Antibody mutations at the surface of a Thermodesulfobium ArsR regulator

The starting design is an antibody Fv, made of a VH and a VL domain, that sits across helices, strands and loops of an ArsR family transcriptional regulator from Thermodesulfobium. All structures and outcomes here come from comparing computed models, and none has been measured.

Target sequence: MLQLFDAHAELCKSLSSSKRLMIIAMLAEGEANVTEIAKTIGARPSTVSQHLAILRSHNLVEARKEGKTIYYSLSDKRLGEACNLIRQILYETMKKKGNFAKEMSLESNFLCFKIKK

Starting design: VH: EVQLQESGPGLVKPSETLSLTCTVSGFSLSYYNISWVRQPPGKGLEWLGVMDSRGSPYYNSVFKSRLTISKDNSKNQVSLKLSSVTAADTAVYYCARSRSPYIPLDYWGQGTLVTVSS VL: DIVLTQSPDSLAVSLGERATINCRASESLFRGLSYKLHWFQQKPGQPPKLLIYRASNRASGIPDRFSGSGSRTDFTLTISSLQAEDVAVYYCHQTKSSPQTFGGGTKVEIK

Predicted complex (target, then binder):
């Protein structure tokens, strides 16, 4: 009984990084290499590699080689869907309280966040 | 090294079926999607559909009733069939690849002109 | 279907001058973490060539004079200093939703 909830808690801890949540969101759309991920989330390739190592150690991402390039993908696409649902709940909650009213959309808030980084 | 090459008859009669083949090399069809895009002479680009890496076709609804896209992994080929053609189907036909539906078409074939004429 | 409207339809620019091409989408092109708007160059008798992907990223081997910008529904391709080899038709392209769609094209010529 508690073993499943303990495992669930450890999974949630592995997701407790804005950068790792962005990586999961990107990989939900398909596989990507470190360079592509770094460009998309606005982070250094070394930082992305560190986050991918954490995700990989929790079996949340997989890697495959094609020539000299390593492509990462989600081990289960439902992880991406679950994280997206959580973001939708957050967006709707913040919209009700007026926190997003000035920015008007989830994409606008994400772009502002990316730019500040 | 990455190459895509379209082939097939350059002339097709009205009401018949246009049949083209895209032969690929330098990458695996198991990891890449192949889209078909056409361009009527002097006009813009029109996306027809895609064969995804898992073997499922998806079609532009405008063509769905006439269009079949199929894949043969053993021959490194993706095929296009467009039935009941008219002069409006005269165009250069391209195949192009991507890793996923949201990633841009990074490599294109040279294109093959298909003319629909009696 | 997402309609992409390019402007102008044609553009004549002196060598070394700036060329600006606009693309407007009928709805936001944001999906996941980026705008799914891409720019292609096409010369006569050639297939389209990818210039810019995800609104602002230069494809491999594309000169620095090409840049992309914009957000949501309004996107711009800029050639900062037009060269003779840049005479071509330029297309915007979206991969946010099926069917994928293209703009009508912008022909760039030397004045």
């Amino acid at each position: 009984m508690l073993q499943l909830f303990d495992a669930h808690a450890e999974l949630c801890k592995s997701l407790s990084s804005s950068k790792r949540l962005m990586i999961i969101a990107m990989l939900a759309e398909g596989e990507a290499n470190v360079t592509e991920i770094a460009k998309t989330i606005g982070a250094r390739p070394s930082t992305v590699s560190q986050h991918l190592a954490i995700l990989r150690s929790h079996n949340l991402v997989e890697a495959r080689k094609e020539g000299k390039t390593i492509y990462y993908s989600l081990s289960d696409k439902r992880l991406g869907e679950a994280c997206n649902l959580i973001r939708q709940i957050l967006y709707e909650t913040m919209k009700k309280k007026g926190n997003f009213a000035k920015e008007m959309s989830l994409e606008s808030n994400f772009l502002c966040f990316k730019i500040k980084k | 090294e990455v190459q895509l090459q379209e082939s097939g008859p350059g002339l097709v009669k009205p009401s018949e079926t246009l049949s083209l083949t895209c032969t690929v090399s330098g990458f695996s069809l198991s990891y890449y999607n192949i889209s078909w895009v056409r361009q009527p002479p002097g006009k813009g680009l029109e996306w027809l559909g895609v064969m995804d890496s898992r073997g499922s076709p998806y079609y532009n609804s405008v063509f769905k009733s006439r269009l079949t896209i199929s894949k043969d992994n053993s021959k490194n080929q993706v095929s296009l069939k467009l039935s009941s053609v008219t002069a409006a189907d005269t165009a250069v036909y391209y195949c192009a690849r991507s890793r996923s539906p949201y990633i841009p078409l990074d490599y294109w074939g040279q294109g093959t002109l298909v003319t629909v004429s009696s | 279907d997402i309609v992409l409207t390019q402007s102008p339809d044609s553009l004549a620019v002196s060598l070394g001058e700036r060329a600006t091409i606009n693309c407007r989408a009928s709805e936001s092109l944001f999906r996941g973490l980026s705008y799914k708007l891409h720019w292609f160059q096409q010369k006569p008798g050639q297939p389209p060539k990818l210039l810019i992907y995800r609104a602002s990223n230069r494809a491999s081997g594309i000169p620095d004079r090409f840049s992309g910008s914009g957000s949501r529904t309004d996107f711009t391709l800029t050639i900062s200093s037009l060269q003779a080899e840049d005479v071509a038709v330029y297309y915007c392209h979206q991969t946010k939703s099926s069917p994928q769609t293209f703009g009508g094209g912008t022909k760039v010529e030397i004045k």

Numbering runs sequentially along each chain and follows no antibody scheme. Binder residues carry the label VH or VL, and unlabelled residues belong to the target.

On the heavy side, VH Y31 lies against R64, VH Y32 hydrogen bonds to E66, and VH Y102 rests on E29. VH R99 forms a salt bridge with E36 and touches E31 and Y71, while VH R54 sits near the similarly charged K77. On the light side, VL L33 nestles among A25, M26, T40 and F110, and VL R54 hydrogen bonds to T40. VL K36 and the backbone of VL G32 engage E29, and VL S28, VL F30 and VL R72 meet E107. Each new design is made from, and compared with, the best one so far, which we call the parent.

1. VL G32V replaces a CDR-L1 glycine whose backbone hydrogen bonds to E29. The predicted outcome is a gain in binding to the target. The valine lies against A25 and E29, and the pose shifts: VL R31 gains a salt bridge with E29, while VL L33 leaves A25 and M26. A small nonpolar side chain probably fills space that glycine leaves empty beside the helix, though the new charge pair may also contribute. This design becomes the parent.

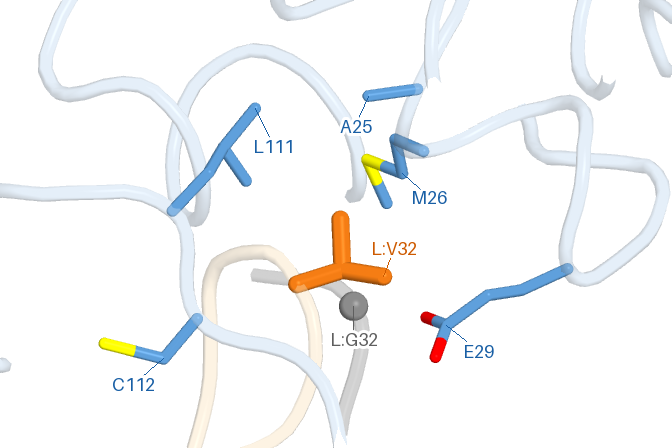
VL G32V near target A25, M26, E29, L111 and C112, with the old side chain in gray, the new one in orange and target residues in blue. Dashes in these pictures mark polar contacts in a single prediction; the text goes by what most predictions agree on, which may be fewer bonds.

2. VH I103H changes a CDR-H3 isoleucine that only grazes E31. For this binder, the mutation is predicted to help binding. The histidine settles against G30, while VH R99 gives up its packing on E31. Glycine leaves the backbone of this target loop exposed, and a flat ring plausibly fits there better than a branched aliphatic group. The mutation is carried forward.

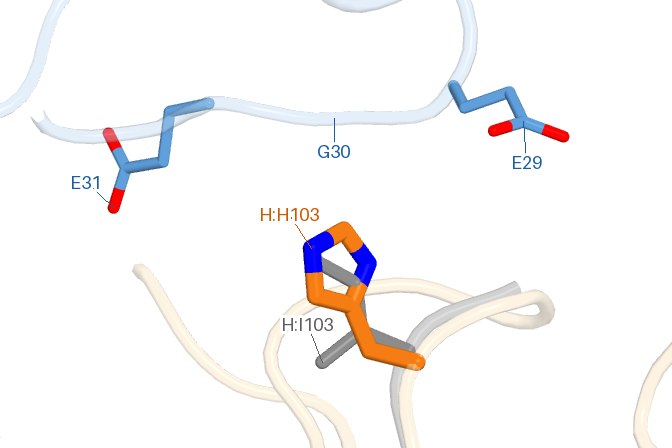
VH I103H beside target E29, G30 and E31.

3. VH Y102W + VL L33N enlarges the CDR-H3 ring that rests on E29 and puts an amide in place of the CDR-L1 leucine lying against M22 and T40. If I had to sum up the prediction briefly, it'd be much worse. The antibody can no longer be placed reliably on the target, so there are no new contacts to read. Tryptophan may crowd the interface, or asparagine may be too short and polar for its site, but the pair does not separate these possibilities. The parent stays.

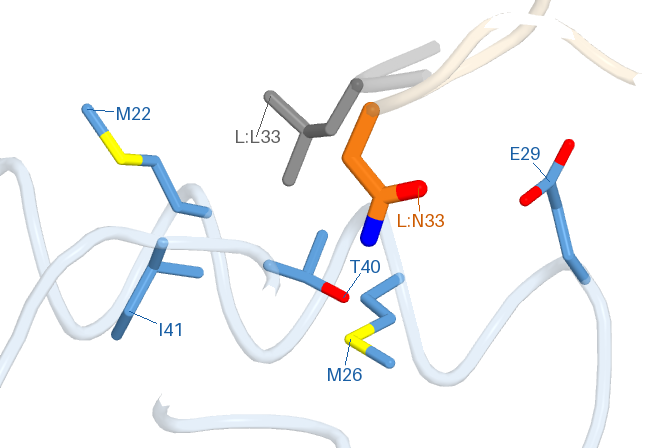
VL L33N laid onto the parent's pose, with target M22, M26, E29, T40 and I41.

4. VH Y31E puts an acid in CDR-H1 where tyrosine lies against R64. The computed outcome is a large loss of binding, and no dependable pose emerges. Glutamate might seem a natural partner for arginine, but an aromatic ring offers a broad face to both its aliphatic stem and its charged end. The likely lesson is that opposite charge cannot replace that surface. We keep the tyrosine.

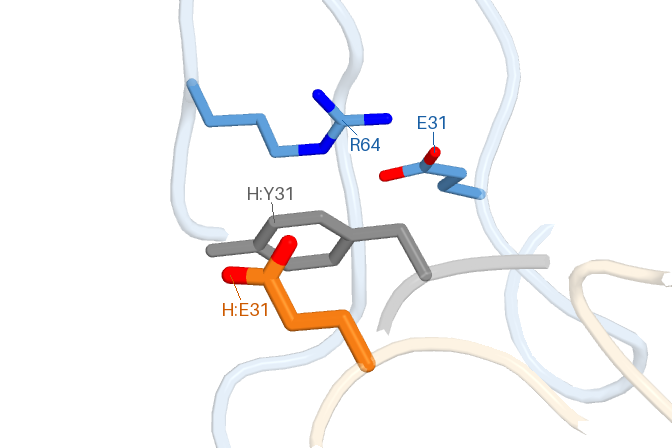
VH Y31E with target E31 and R64.

5. VH R54E reverses the charge of a CDR-H2 arginine that sits close to the positive K77. For this binder, the reversal is expected to hinder binding. The glutamate does form a salt bridge with K77, so the contacts do not explain the loss. In general, an exposed ion pair can return little once the cost of displacing water is paid. The parent is unchanged.

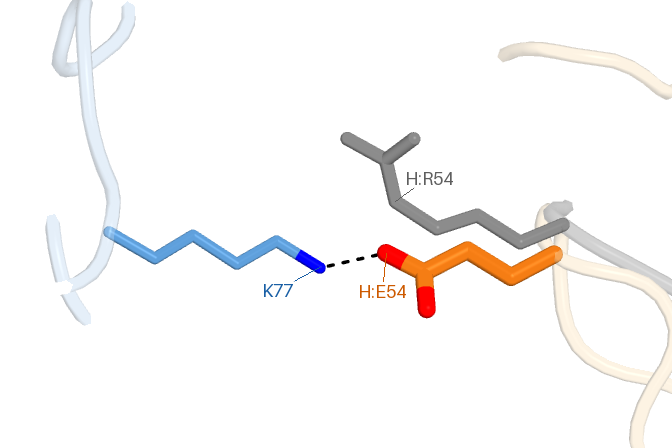
VH R54E with target K77.

6. VH S53K + VL S34T changes serines in CDR-H2 and CDR-L1, neither of which keeps up any contact with the target. In a word, the prediction is better. VL T34 now brushes T40, and VH K53 still finds no lasting partner. So faint a contact explains little. The added methyl group may help, as may extra positive charge facing an acidic site, but neither mutation can be credited alone. Both join the parent.

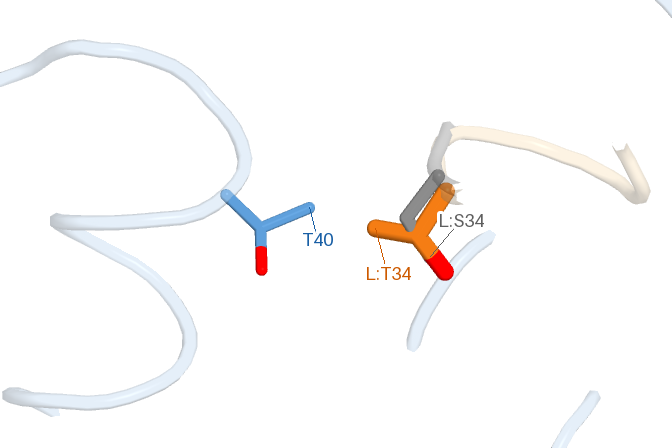
VL S34T beside target T40.

7. VH Y31G removes the CDR-H1 side chain that lies against R64. The modelled outcome is a loss of binding. Glycine only skims E31 and R64, and a new hydrogen bond from VL N57 to K39 does not make up the difference. As in design 4, the missing ring is the probable cause, and glycine may also loosen the loop. The mutation is dropped.

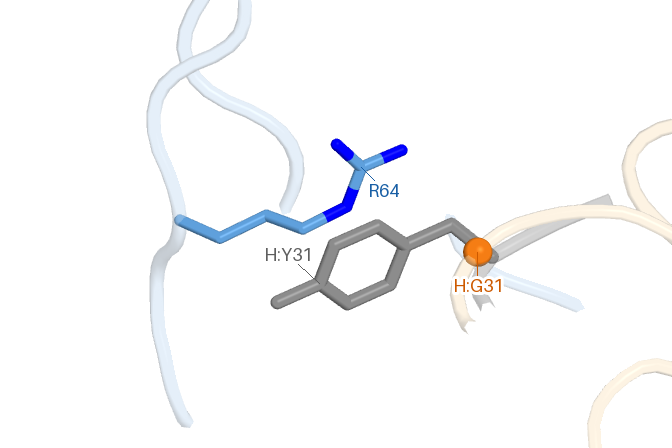
VH Y31G with target R64.

8. VH R97N + VL F30L shortens a CDR-H3 arginine that just reaches E66 and replaces the CDR-L1 ring resting on E107 and S108. For this binder, the pair is predicted to hinder binding. VH N97 has no persistent contact, while VL L30 meets E107, N109 and F110. Nearby, VL V32 reaches C112, VL L33 reaches F110, and VL R72 hydrogen bonds to the backbone of L106. These additions leave the loss unexplained, and either mutation could be responsible. Neither is kept.

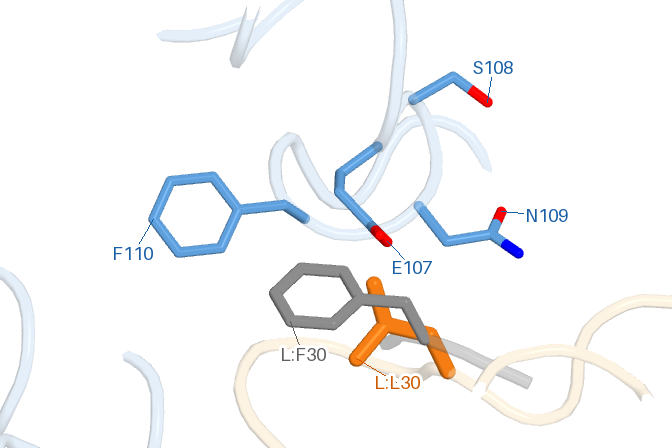
VL F30L with target E107, S108, N109 and F110.

9. VH Y31V + VL R54T replaces the tyrosine on R64 and a CDR-L2 arginine in light contact with E36 and T40. If I had to sum up the computed result, it'd be far worse. VH V31 hardly reaches E31 and R64, and VL T54 loses touch with the target, although VL V32 gains contact with C112. The result fits the other replacements of this tyrosine. Removing a positive charge near E36 may add to the cost, but that mutation is not tested alone. The parent stands.

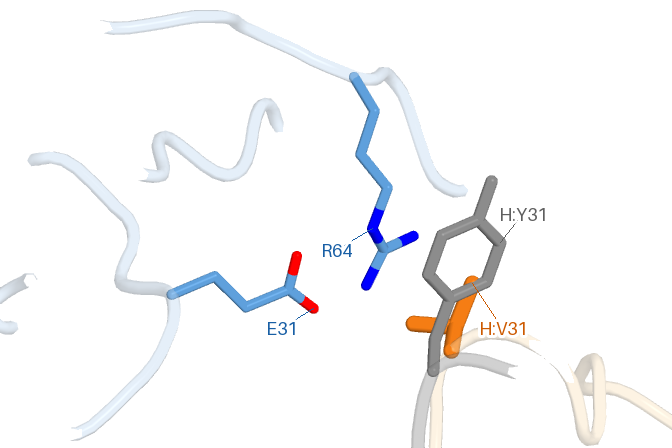
VH Y31V with target E31 and R64.

10. VL L33Q puts a polar side chain where the CDR-L1 leucine touches M22 and T40. The predicted outcome is a loss of binding. Glutamine keeps those neighbors, adds F110 and hydrogen bonds to the backbone of M22. Partly burying an amide in these largely nonpolar surroundings may cost more than the hydrogen bond repays. Leucine stays.

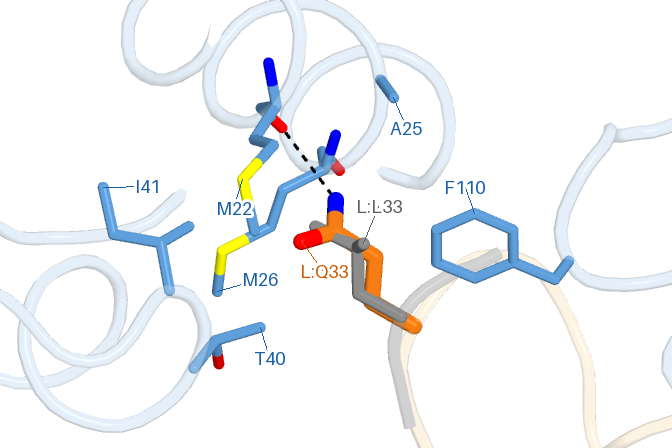
VL L33Q among target M22, A25, M26, T40, I41 and F110.

11. VL L33I exchanges the same leucine, against M22 and T40, for its isomer. For this binder, the exchange is modelled to hinder binding. Isoleucine still touches M22 and T40 and also reaches M26, so no missing partner accounts for the result. Since size and hydrophobicity hardly change, we can infer that shape matters, and that branching next to the backbone may suit this loop less well. The parent is retained.

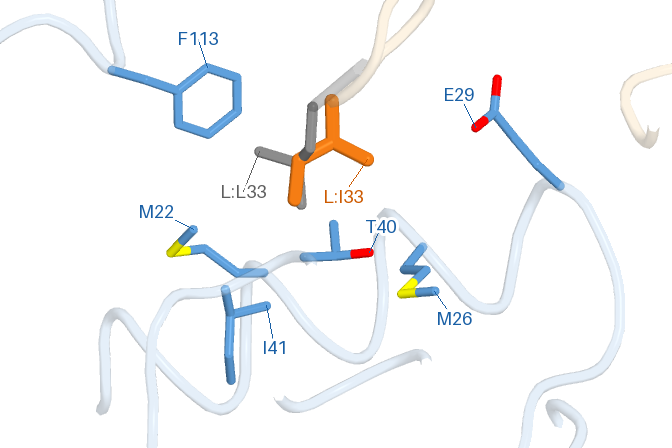
VL L33I among target M22, M26, E29, T40, I41 and F113.

12. VL V32M + VL T34L enlarges two CDR-L1 residues, the valine against A25 and E29 and the threonine that brushes T40. My one word for the prediction would be worse. VL M32 keeps the valine's partners, and VL L34 lies against M26 and T40. The pose shifts, with new hydrogen bonds from VH H103 to the backbone of E31 and from VL N57 to K39. The extra bulk may seat the antibody less favorably, though the contacts alone do not show why. Neither mutation goes forward.

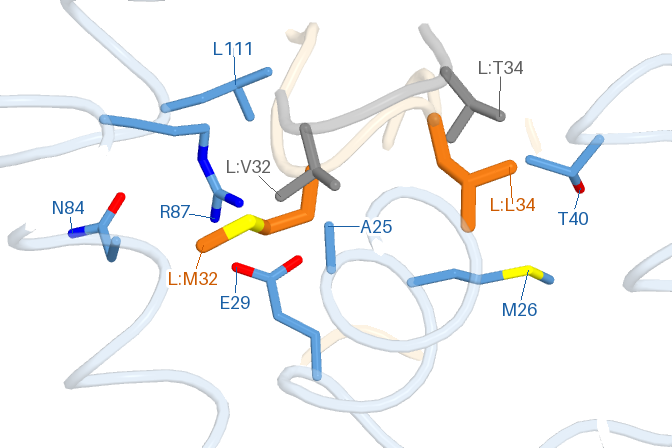
VL V32M + VL T34L with target A25, M26, E29, T40, N84, R87 and L111.

13. VH R97L + VH S100A alters CDR-H3, where the arginine grazes E66 and the serine hydrogen bonds to the backbone of E29. The expected outcome is a loss of binding. VH L97 makes no lasting contact, and VH A100 only skims E29 and G30. Losing the serine hydroxyl is a plausible cause, but design 8 also replaces VH R97 and also falls behind, so the arginine may matter too. Both original residues stay.

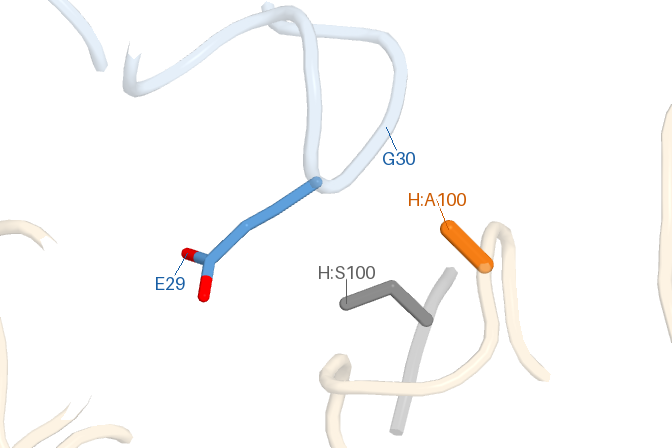
VH S100A beside target E29 and G30.

14. VL R31Y replaces the CDR-L1 arginine that lies along E29 and forms a salt bridge with it. For this binder, the mutation is computed to hinder binding. The tyrosine instead touches C112 and K114 and hydrogen bonds to the backbone of K114. These contacts near the end of the target chain appear to be a poor trade for the charge pair at E29. The parent keeps its arginine.

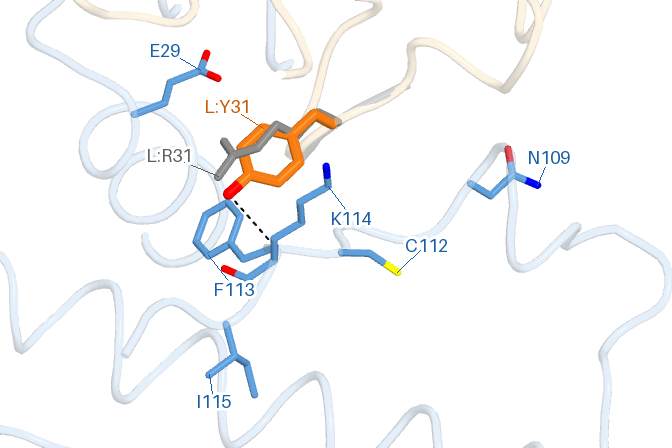
VL R31Y with target E29, N109, C112, F113, K114 and I115.

15. VL L33W puts a large aromatic group in place of the leucine on M22 and T40. Summed up in a word, the prediction is worse. Tryptophan touches M22, A25 and T40, VL V32 reaches M26, and VL N57 hydrogen bonds to K39, but VH H103 comes away from G30. Accommodating the ring may disturb the fit elsewhere. Together with glutamine and isoleucine, this suggests a site suited to leucine's particular size, shape and nonpolar character. The mutation is not adopted.

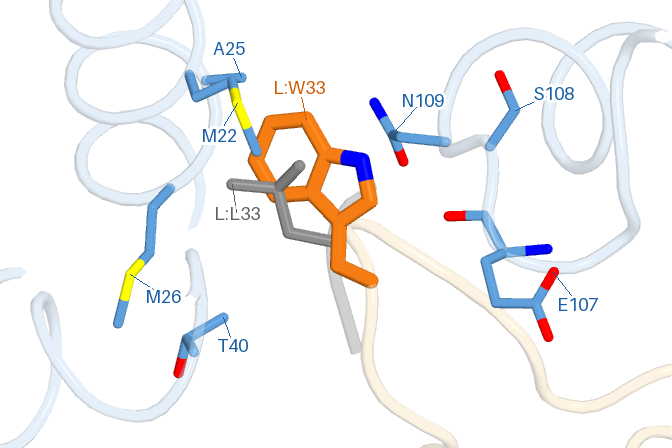
VL L33W among target M22, A25, M26, T40, E107, S108 and N109.

16. VL K36L removes the charge of a CDR-L1 lysine that forms a salt bridge with E29. The predicted outcome is a large loss of binding, and the complex has no trustworthy arrangement. In the parent, E29 is surrounded by binder side chains. Leucine probably leaves that enclosed carboxylate short of a counter-charge, a role that VL R31 apparently cannot fill alone. The lysine stays.

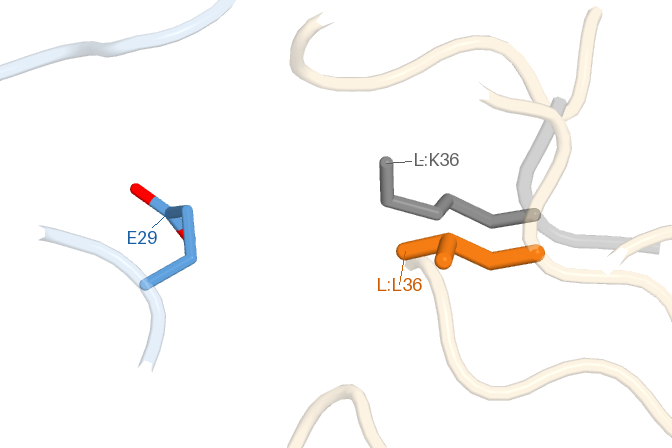
VL K36L with target E29.

The best design overall is design 6, which carries VH S53K + VH I103H + VL G32V + VL S34T. Its predicted binding is far better than that of the starting design, and its interface is modelled with moderate confidence.

Final design: VH: EVQLQESGPGLVKPSETLSLTCTVSGFSLSYYNISWVRQPPGKGLEWLGVMDKRGSPYYNSVFKSRLTISKDNSKNQVSLKLSSVTAADTAVYYCARSRSPYHPLDYWGQGTLVTVSS VL: DIVLTQSPDSLAVSLGERATINCRASESLFRVLTYKLHWFQQKPGQPPKLLIYRASNRASGIPDRFSGSGSRTDFTLTISSLQAEDVAVYYCHQTKSSPQTFGGGTKVEIK

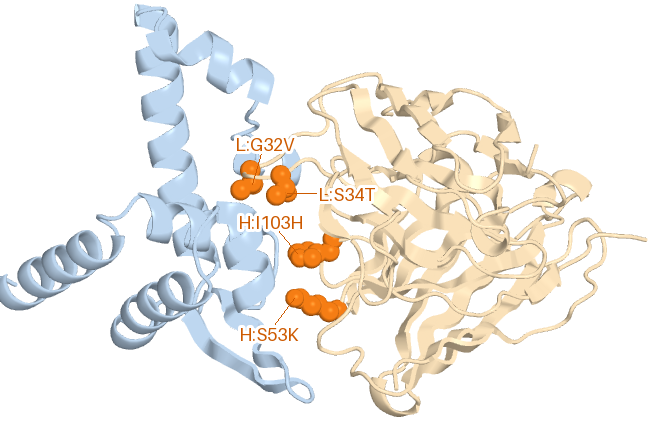
The whole final complex, with the target in pale blue, the binder in pale orange and the side chains that differ from the start as orange spheres.

What does this target want from a binder? The predictions favor an interface organized around E29, with positive side chains at VL 31 and VL 36 pairing with its carboxylate. A compact valine at VL 32 covers A25 and E29, leucine at VL 33 fits against M22 and T40, and histidine at VH 103 lies on G30. On the target's strands, tyrosine at VH 31 is favored against R64.

The best model also has VH Y102 on E29, the VH S100 hydroxyl at the backbone of E29, and VL F30 on E107 and S108. The evidence for these, as for VH K53 and VL T34, comes only from paired mutations. VH Y32 at E66 and VH R99 at E36 are present in both the starting and final interfaces, though neither is varied.

The predictions weigh against removing positive charge around E29, giving up the ring at VH 31, and making VL 33 polar, bulkier or differently branched. They also disfavor enlarging VL 32 and VL 34 together and placing glutamate at VH 54. A new hydrogen bond or salt bridge is not enough reason to keep a mutation, since several designs gain one and are still predicted to bind less well.